Design review of a nanobody against a pentatricopeptide repeat protein

The target was a pentatricopeptide repeat-containing protein from rosids.

Target sequence: MGNRVDEAGSLWNMVLHTHSRSISKRLFSRMISLFYHHSMPDKIIEVFADMEELCVRPDENTVKKVTRAFQELGEEEKQKLVLRRYMSKWKYIHFNGE

Starting nanobody, numbered sequentially rather than by an antibody scheme: QVQLQESGGGLVQPGGSLRLSCAASGQLLLLYKMSWVRQAPGKGLEVVSDIDHKNDRTYYADSVRGRFTISRDNAKNTLYLQMNSLKPEDTAVYYCAKPPFTLLGSGEYYRGPGTQVTVSS

In silico complex, binder last:
């Protein structure tokens, strides 16, 4: 069972090493989903950090998976800080419905 | 990109203490391994301390172990270095540094302009 986890991590490292300047938003989202489904919260956070380094803004589903990863690691403060930085736009929907 | 700004350096007598700060903007420091590095006059860069982004595990060079403490305040997006029992050989420009990518484990570091620490009687 550890071989599939190692293979996923090794594949991501190879992709990042080979394609760092051309990595698309879709590829980041797919890699985060892959690590999410394999219960690899540490890898999710590492991919997310690389998204930020490349100035790729995450979509809402990606932020949810990242905050879940911090929650699984017991990092509640980091979870809240990521939410505050990336999820601020939802606060305006409450008052525009009138 | 990230902007890093060191502060807190100065002139201090041997045995004294200083606390260095590194304020960051543009990126969340909590996502990255962060380092303090220093450059003494006429010497190369030395990694003084690291703090990792996963579990805040720390590393210290033998020359500073037991005297320096690295920490970070994630809410303020700020890295710290508490320096106690300072010695003349600690005289250097101190930089906070961030790697460009986390999964590669190595690479070219980004750093701020640095802050001068001078330990002399």
């Amino acid at each position: 069972m550890g071989n599939r986890v190692d293979e996923a991590g090794s594949l991501w490292n190879m992709v990042l090493h080979t394609h760092s300047r051309s990595i698309s938003k879709r590829l980041f989202s797919r890699m985060i989903s892959l690590f999410y489904h394999h219960s690899m919260p540490d890898k999710i956070i590492e991919v997310f950090a690389d998204m930020e380094e490349l100035c790729v803004r995450p979509d809402e589903n990606t932020v949810k998976k990242v905050t879940r990863a911090f929650q699984e690691l017991g990092e509640e403060e980091k979870q809240k800080l990521v939410l505050r930085r990336y999820m601020s736009k939802w606060k305006y929907i409450h008052f525009n419905g009138e | 990109q990230v902007q890093l700004q060191e502060s807190g350096g100065g002139l201090v007598q041997p045995g004294g203490s200083l606390r260095l700060s590194c304020a960051a903007s543009g990126q969340l420091l909590l996502l990255y391994k962060m380092s303090w590095v220093r450059q003494a006059p006429g010497k190369g860069l030395e990694v003084v301390s690291d703090i990792d982004h996963k579990n805040d595990r720390t590393y210290y060079a033998d020359s500073v172990r037991g005297r320096f403490t690295i920490s970070r305040d994630n809410a303020k997006n700020t890295l710290y270095l508490q320096m106690n029992s300072l010695k003349p050989e600690d005289t250097a420009v101190y930089y906070c540094a961030k790697p460009p990518f986390t999964l590669l484990g190595s690479g070219e570091y980004y750093r701020g302009p640095g802050t001068q620490v001078t330990v002399s009687s």

All structures and outcomes described here were computed predictions, and none was checked by experiment.

The first trial changed Q to F at binder position 27, in CDR1. Set against the starting design, which served as the reference, its predicted binding was inferior. Q27 had rested against target E52 and hydrogen-bonded to E53, whereas the phenylalanine found no stable partner. The pose shifted, and the binder's backbone lost hydrogen bonds to target R85 and E52.

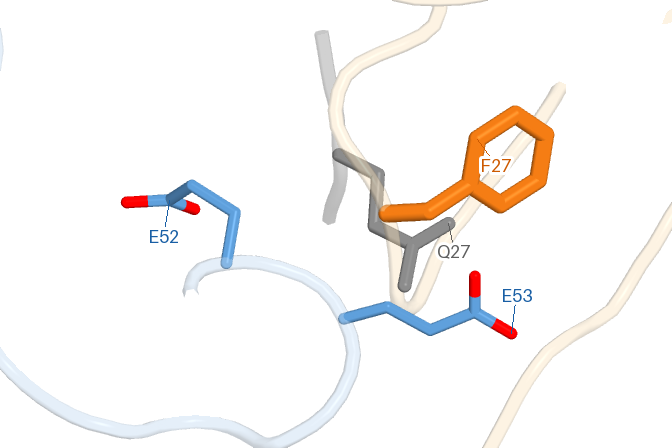
Q to F at position 27 near target E52 and E53, with the old side chain gray, the new one orange and target residues blue. Each close-up shows one of several predicted models, with close polar atoms joined by dashes; the text counts only contacts that most of the models share.

Versus the reference, the variant with L to F at position 30, in CDR1, was probably the stronger binder in the model. The leucine had touched target F70, K78 and L81, and the ring kept these while reaching V82, which suggested a better fit to a largely hydrophobic patch. Elsewhere, binder N74 gained a hydrogen bond to target E77 and binder Y32 lost one to target E52. This variant became the reference.

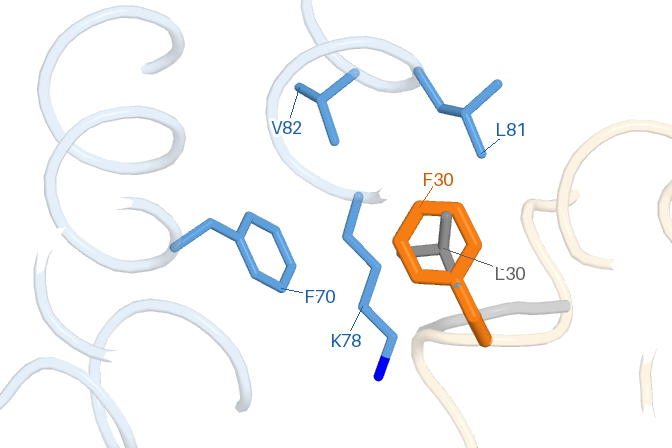
L to F at position 30, with target F70, K78, L81 and V82.

With Y to F at position 32, also in CDR1, the nanobody was expected to bind about as avidly as the reference. Removing the hydroxyl cost hydrogen bonds to the backbone of target A49 and E53, while the ring lay against A49, E52 and E53. The added contact may have offset the lost bonds. The tyrosine was retained.

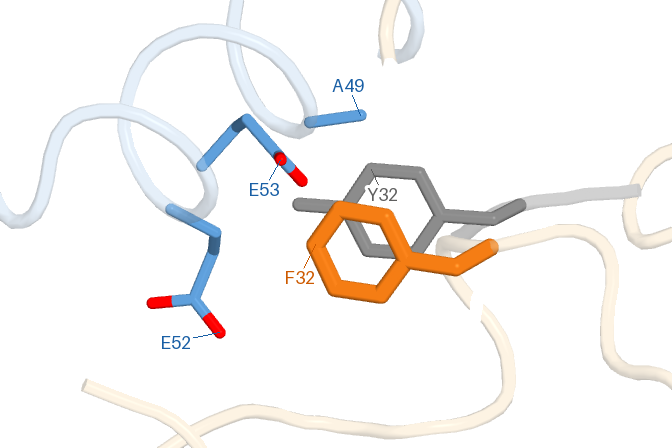
Y to F at position 32, with target A49, E52 and E53.

Changing L to I at position 28 produced essentially unaltered binding in the prediction. Both isomers leaned on target R85, so this CDR1 contact seemed indifferent to where the side chain branched. The reference stood.

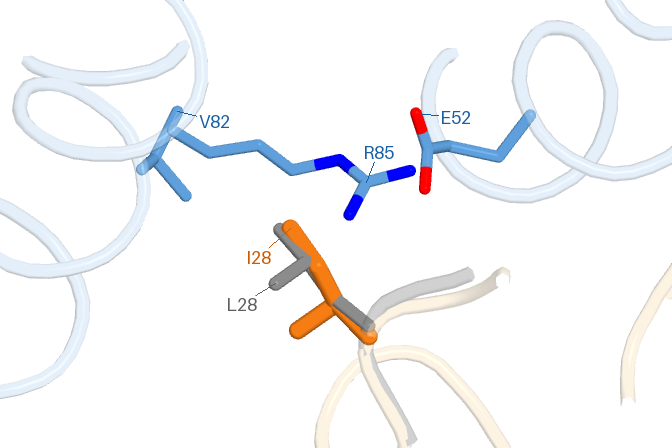
L to I at position 28, with target E52, V82 and R85.

The predicted affinity conferred by F to I at position 30 trailed that of the reference. Isoleucine still met target K78 and L81 but lost F70 and V82, probably because it was too short to span the patch. F30 stayed.

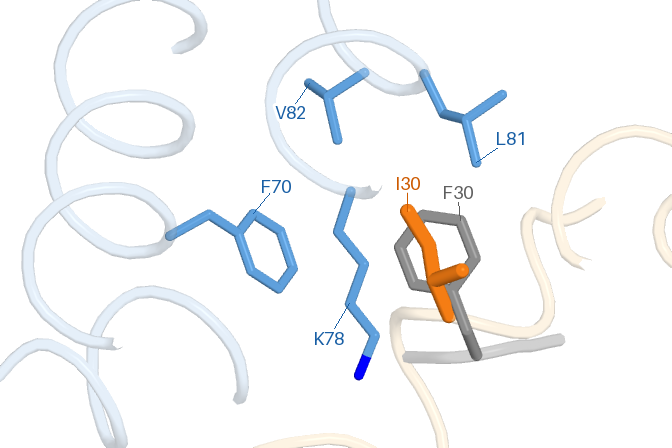
F to I at position 30, with target F70, K78, L81 and V82.

When L to K at position 31, in CDR1, was compared with the reference, its computed binding was far inferior. The leucine had nestled among target F48, A49, E52 and F70. The lysine variant could not be placed reliably, so its contacts were unknown, but the cost of burying a charge in a mostly nonpolar site was a plausible cause. The mutation was dropped.

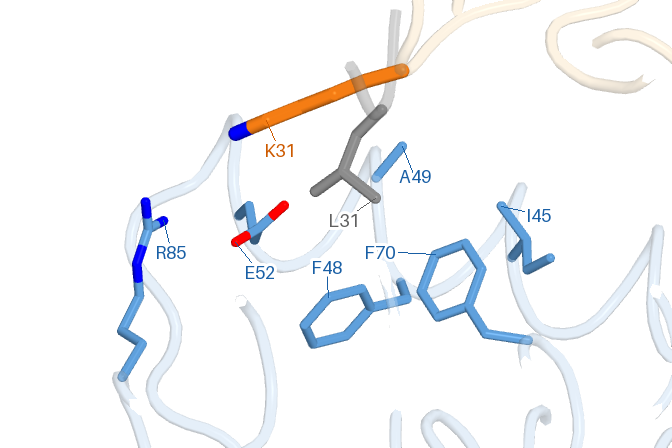
L to K at position 31, with target I45, F48, A49, E52, F70 and R85.

The variant with L to T at position 103, in CDR3, was modelled as about as good a binder as the reference. The leucine had contacted target W12, E46 and V47, while threonine only grazed H17. Those contacts apparently contributed little, and the reference was unchanged.

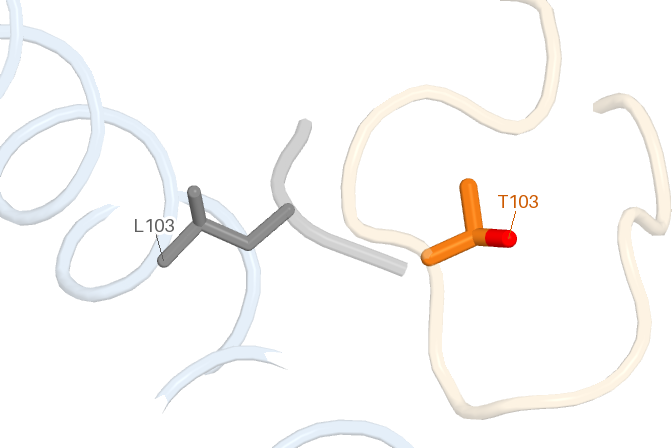
L to T at position 103, with the old binder superimposed on the new pose.

The binder with F to Y at position 101, in CDR3, was predicted to hold the target about as tightly as the reference. The phenylalanine had lain against target L16, S20, D50, E53 and L54, whereas tyrosine merely brushed D50. Binder Q27 and N74 also lost their hydrogen bonds to the target. The contacts did not explain why so much could go without penalty. The mutation was not adopted.

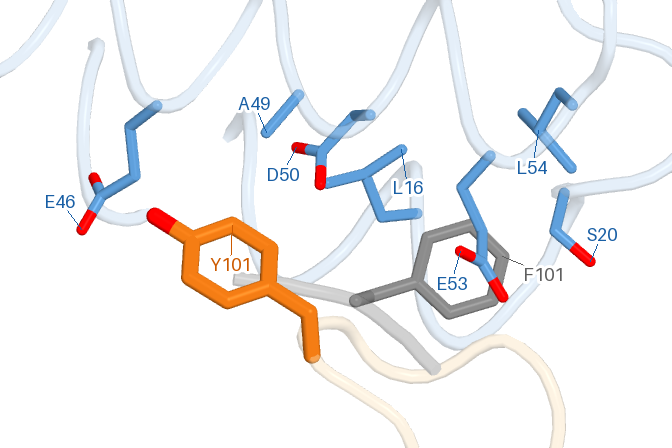
F to Y at position 101, with target residues including L16, S20, D50, E53 and L54.

Changing L to I at position 31 produced much weaker predicted binding. Isoleucine kept target F48, A49 and E52 but no longer reached F70. Since the two residues are similar in size and hydrophobicity, the large effect pointed to shape, with branching next to the backbone perhaps fitting poorly here. L31 remained.

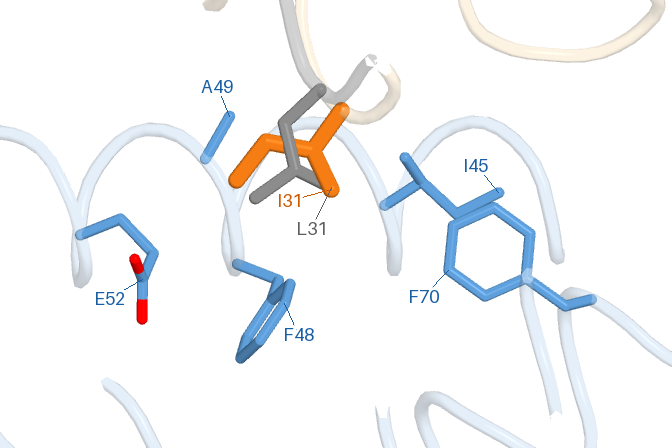
L to I at position 31, with target I45, F48, A49, E52 and F70.

The computed affinity with K to W at position 54, in CDR2, roughly equalled that of the reference. The lysine had touched target D42 and formed a salt bridge with E46, while tryptophan spread across D42, I45 and E46. Broader contact may have compensated for the lost charge pair. The lysine was kept.

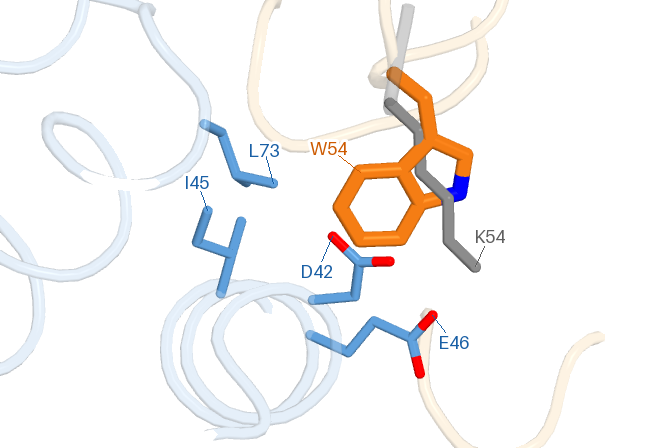
K to W at position 54, with target D42, I45, E46 and L73.

F to W at position 30 was set against the reference, and its modelled binding was inferior. Tryptophan met target F70, K78, L81 and V82 just as phenylalanine had, so these contacts alone did not explain the result. The larger ring may have nudged the binder, since Q27 lost its hydrogen bond to target E53 and binder L103 picked up target F28 and D50. The reference kept F30.

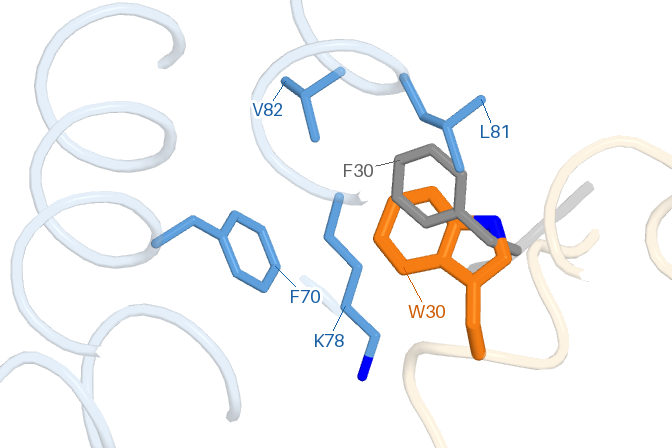
F to W at position 30, with target F70, K78, L81 and V82.

Q to F at position 27 was tried again, now alongside F30, and was predicted to give a much weaker binder than the reference. The hydrogen bond to target E53 disappeared, the new ring again made no lasting contact, and binder F30 came away from target F70. New contacts from binder V2 and Y32 to target E53 apparently did not compensate, and the mutation was discarded.

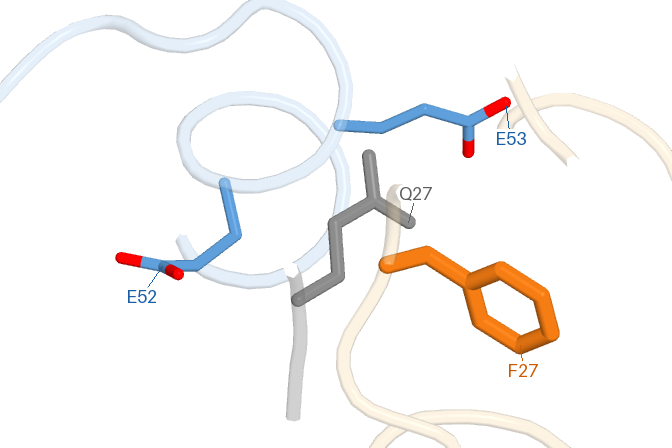
Q to F at position 27, with target E52 and E53.

With F to H at position 101, the nanobody was expected to bind more avidly than the reference. Histidine exchanged the phenylalanine's broad contacts for a hydrogen bond to target D50, while binder L104 settled against target D50, E53 and L54. Binder Q27 and N74 lost their hydrogen bonds, as they had with tyrosine. The gain may have come from giving the aspartate a polar partner while L104 covered the vacated surface, neither of which tyrosine had achieved. This variant became the reference.

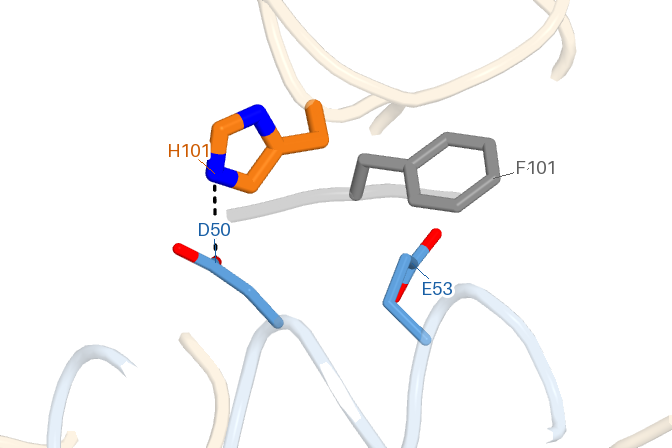
F to H at position 101, with target D50 and E53 and the old binder superimposed on the new pose.

Changing L to G at position 103 left predicted binding about the same. In this reference the leucine had touched target L16 and H17, and glycine only skimmed H17. As with threonine, the leucine side chain appeared dispensable, though it stayed in the reference.

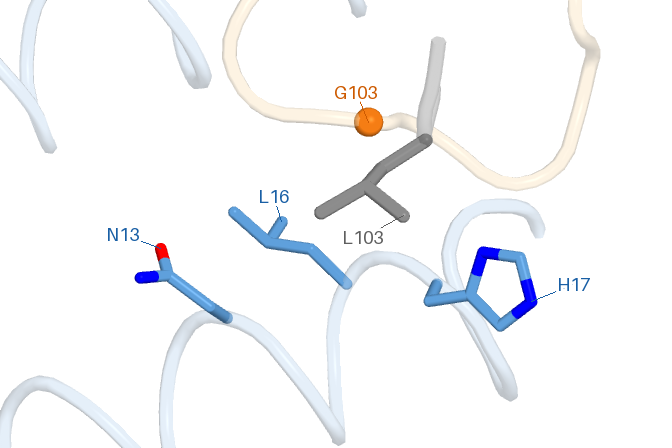
L to G at position 103, with target N13, L16 and H17.

The modelled affinity conferred by L to Y at position 28 fell short of the reference's. The leucine had contacted target V82 and R85, with its backbone hydrogen-bonded to E52. Tyrosine kept V82 and R85, touched L81 and bonded to its backbone, but the bond to E52 was gone. The longer side chain may have displaced the loop, and L28 was retained.

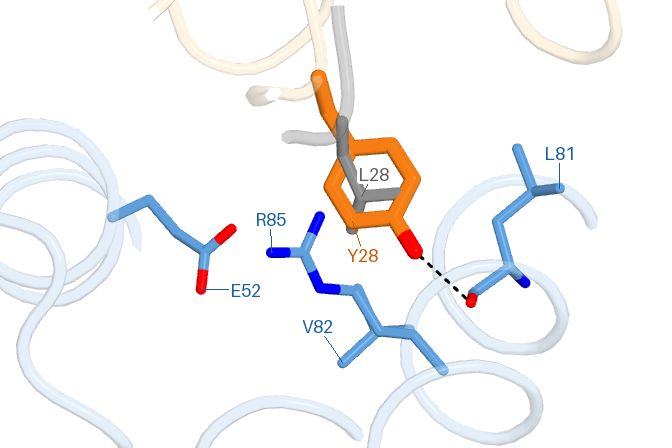
L to Y at position 28, with target E52, L81, V82 and R85.

When Y to R at position 32 was set against the reference, its predicted binding was superior. The tyrosine had touched target A49 and bonded to the backbone of A49 and E53, whereas arginine formed salt bridges with E52 and E53. Because phenylalanine had made little difference here, charge pairing was the likely benefit. Binder F30 also regained target V82, while binder L31 lost target E52. The mutation was carried forward.

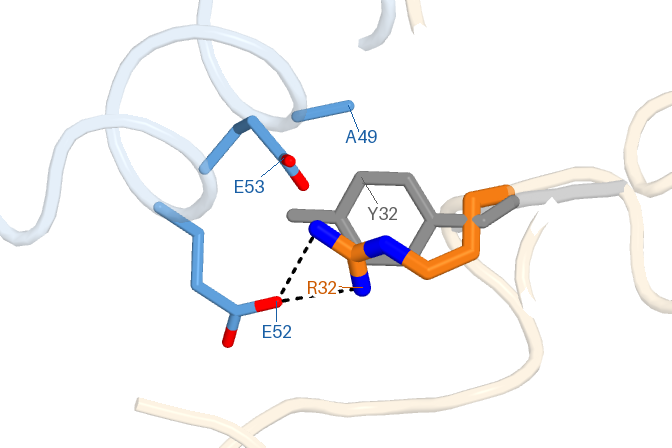
Y to R at position 32, with target A49, E52 and E53.

That variant was the best overall, combining L to F at position 30, Y to R at position 32 and F to H at position 101. It was predicted to bind far better than the starting design, with moderate confidence in the modelled interface.

Final sequence: QVQLQESGGGLVQPGGSLRLSCAASGQLLFLRKMSWVRQAPGKGLEVVSDIDHKNDRTYYADSVRGRFTISRDNAKNTLYLQMNSLKPEDTAVYYCAKPPHTLLGSGEYYRGPGTQVTVSS

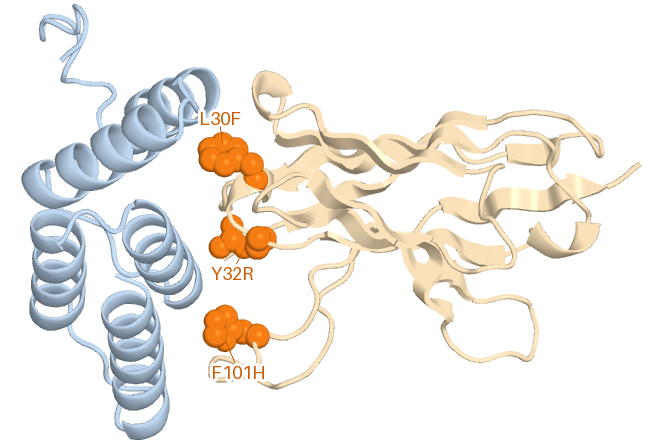
The final complex, with the target pale blue, the binder pale orange and side chains that differ from the start as orange spheres.

Overall, the predictions favored a binder anchored through CDR1, with hydrophobic side chains of the right shape. Position 30 did best with phenylalanine against target F70, K78, L81 and V82, and position 31 with leucine against target F48 and A49. The target's acidic stretch favored charged or polar partners: binder R32 for target E52 and E53, supported by binder K98 at E53, and binder H101 for target D50, with binder L104 covering the adjacent surface. Binder positions 54 and 103 tolerated the mutations tried, and position 28 accepted leucine or isoleucine. The predictions argued against phenylalanine at 27, tyrosine at 28, isoleucine or tryptophan at 30, and, strongly, lysine or isoleucine at 31.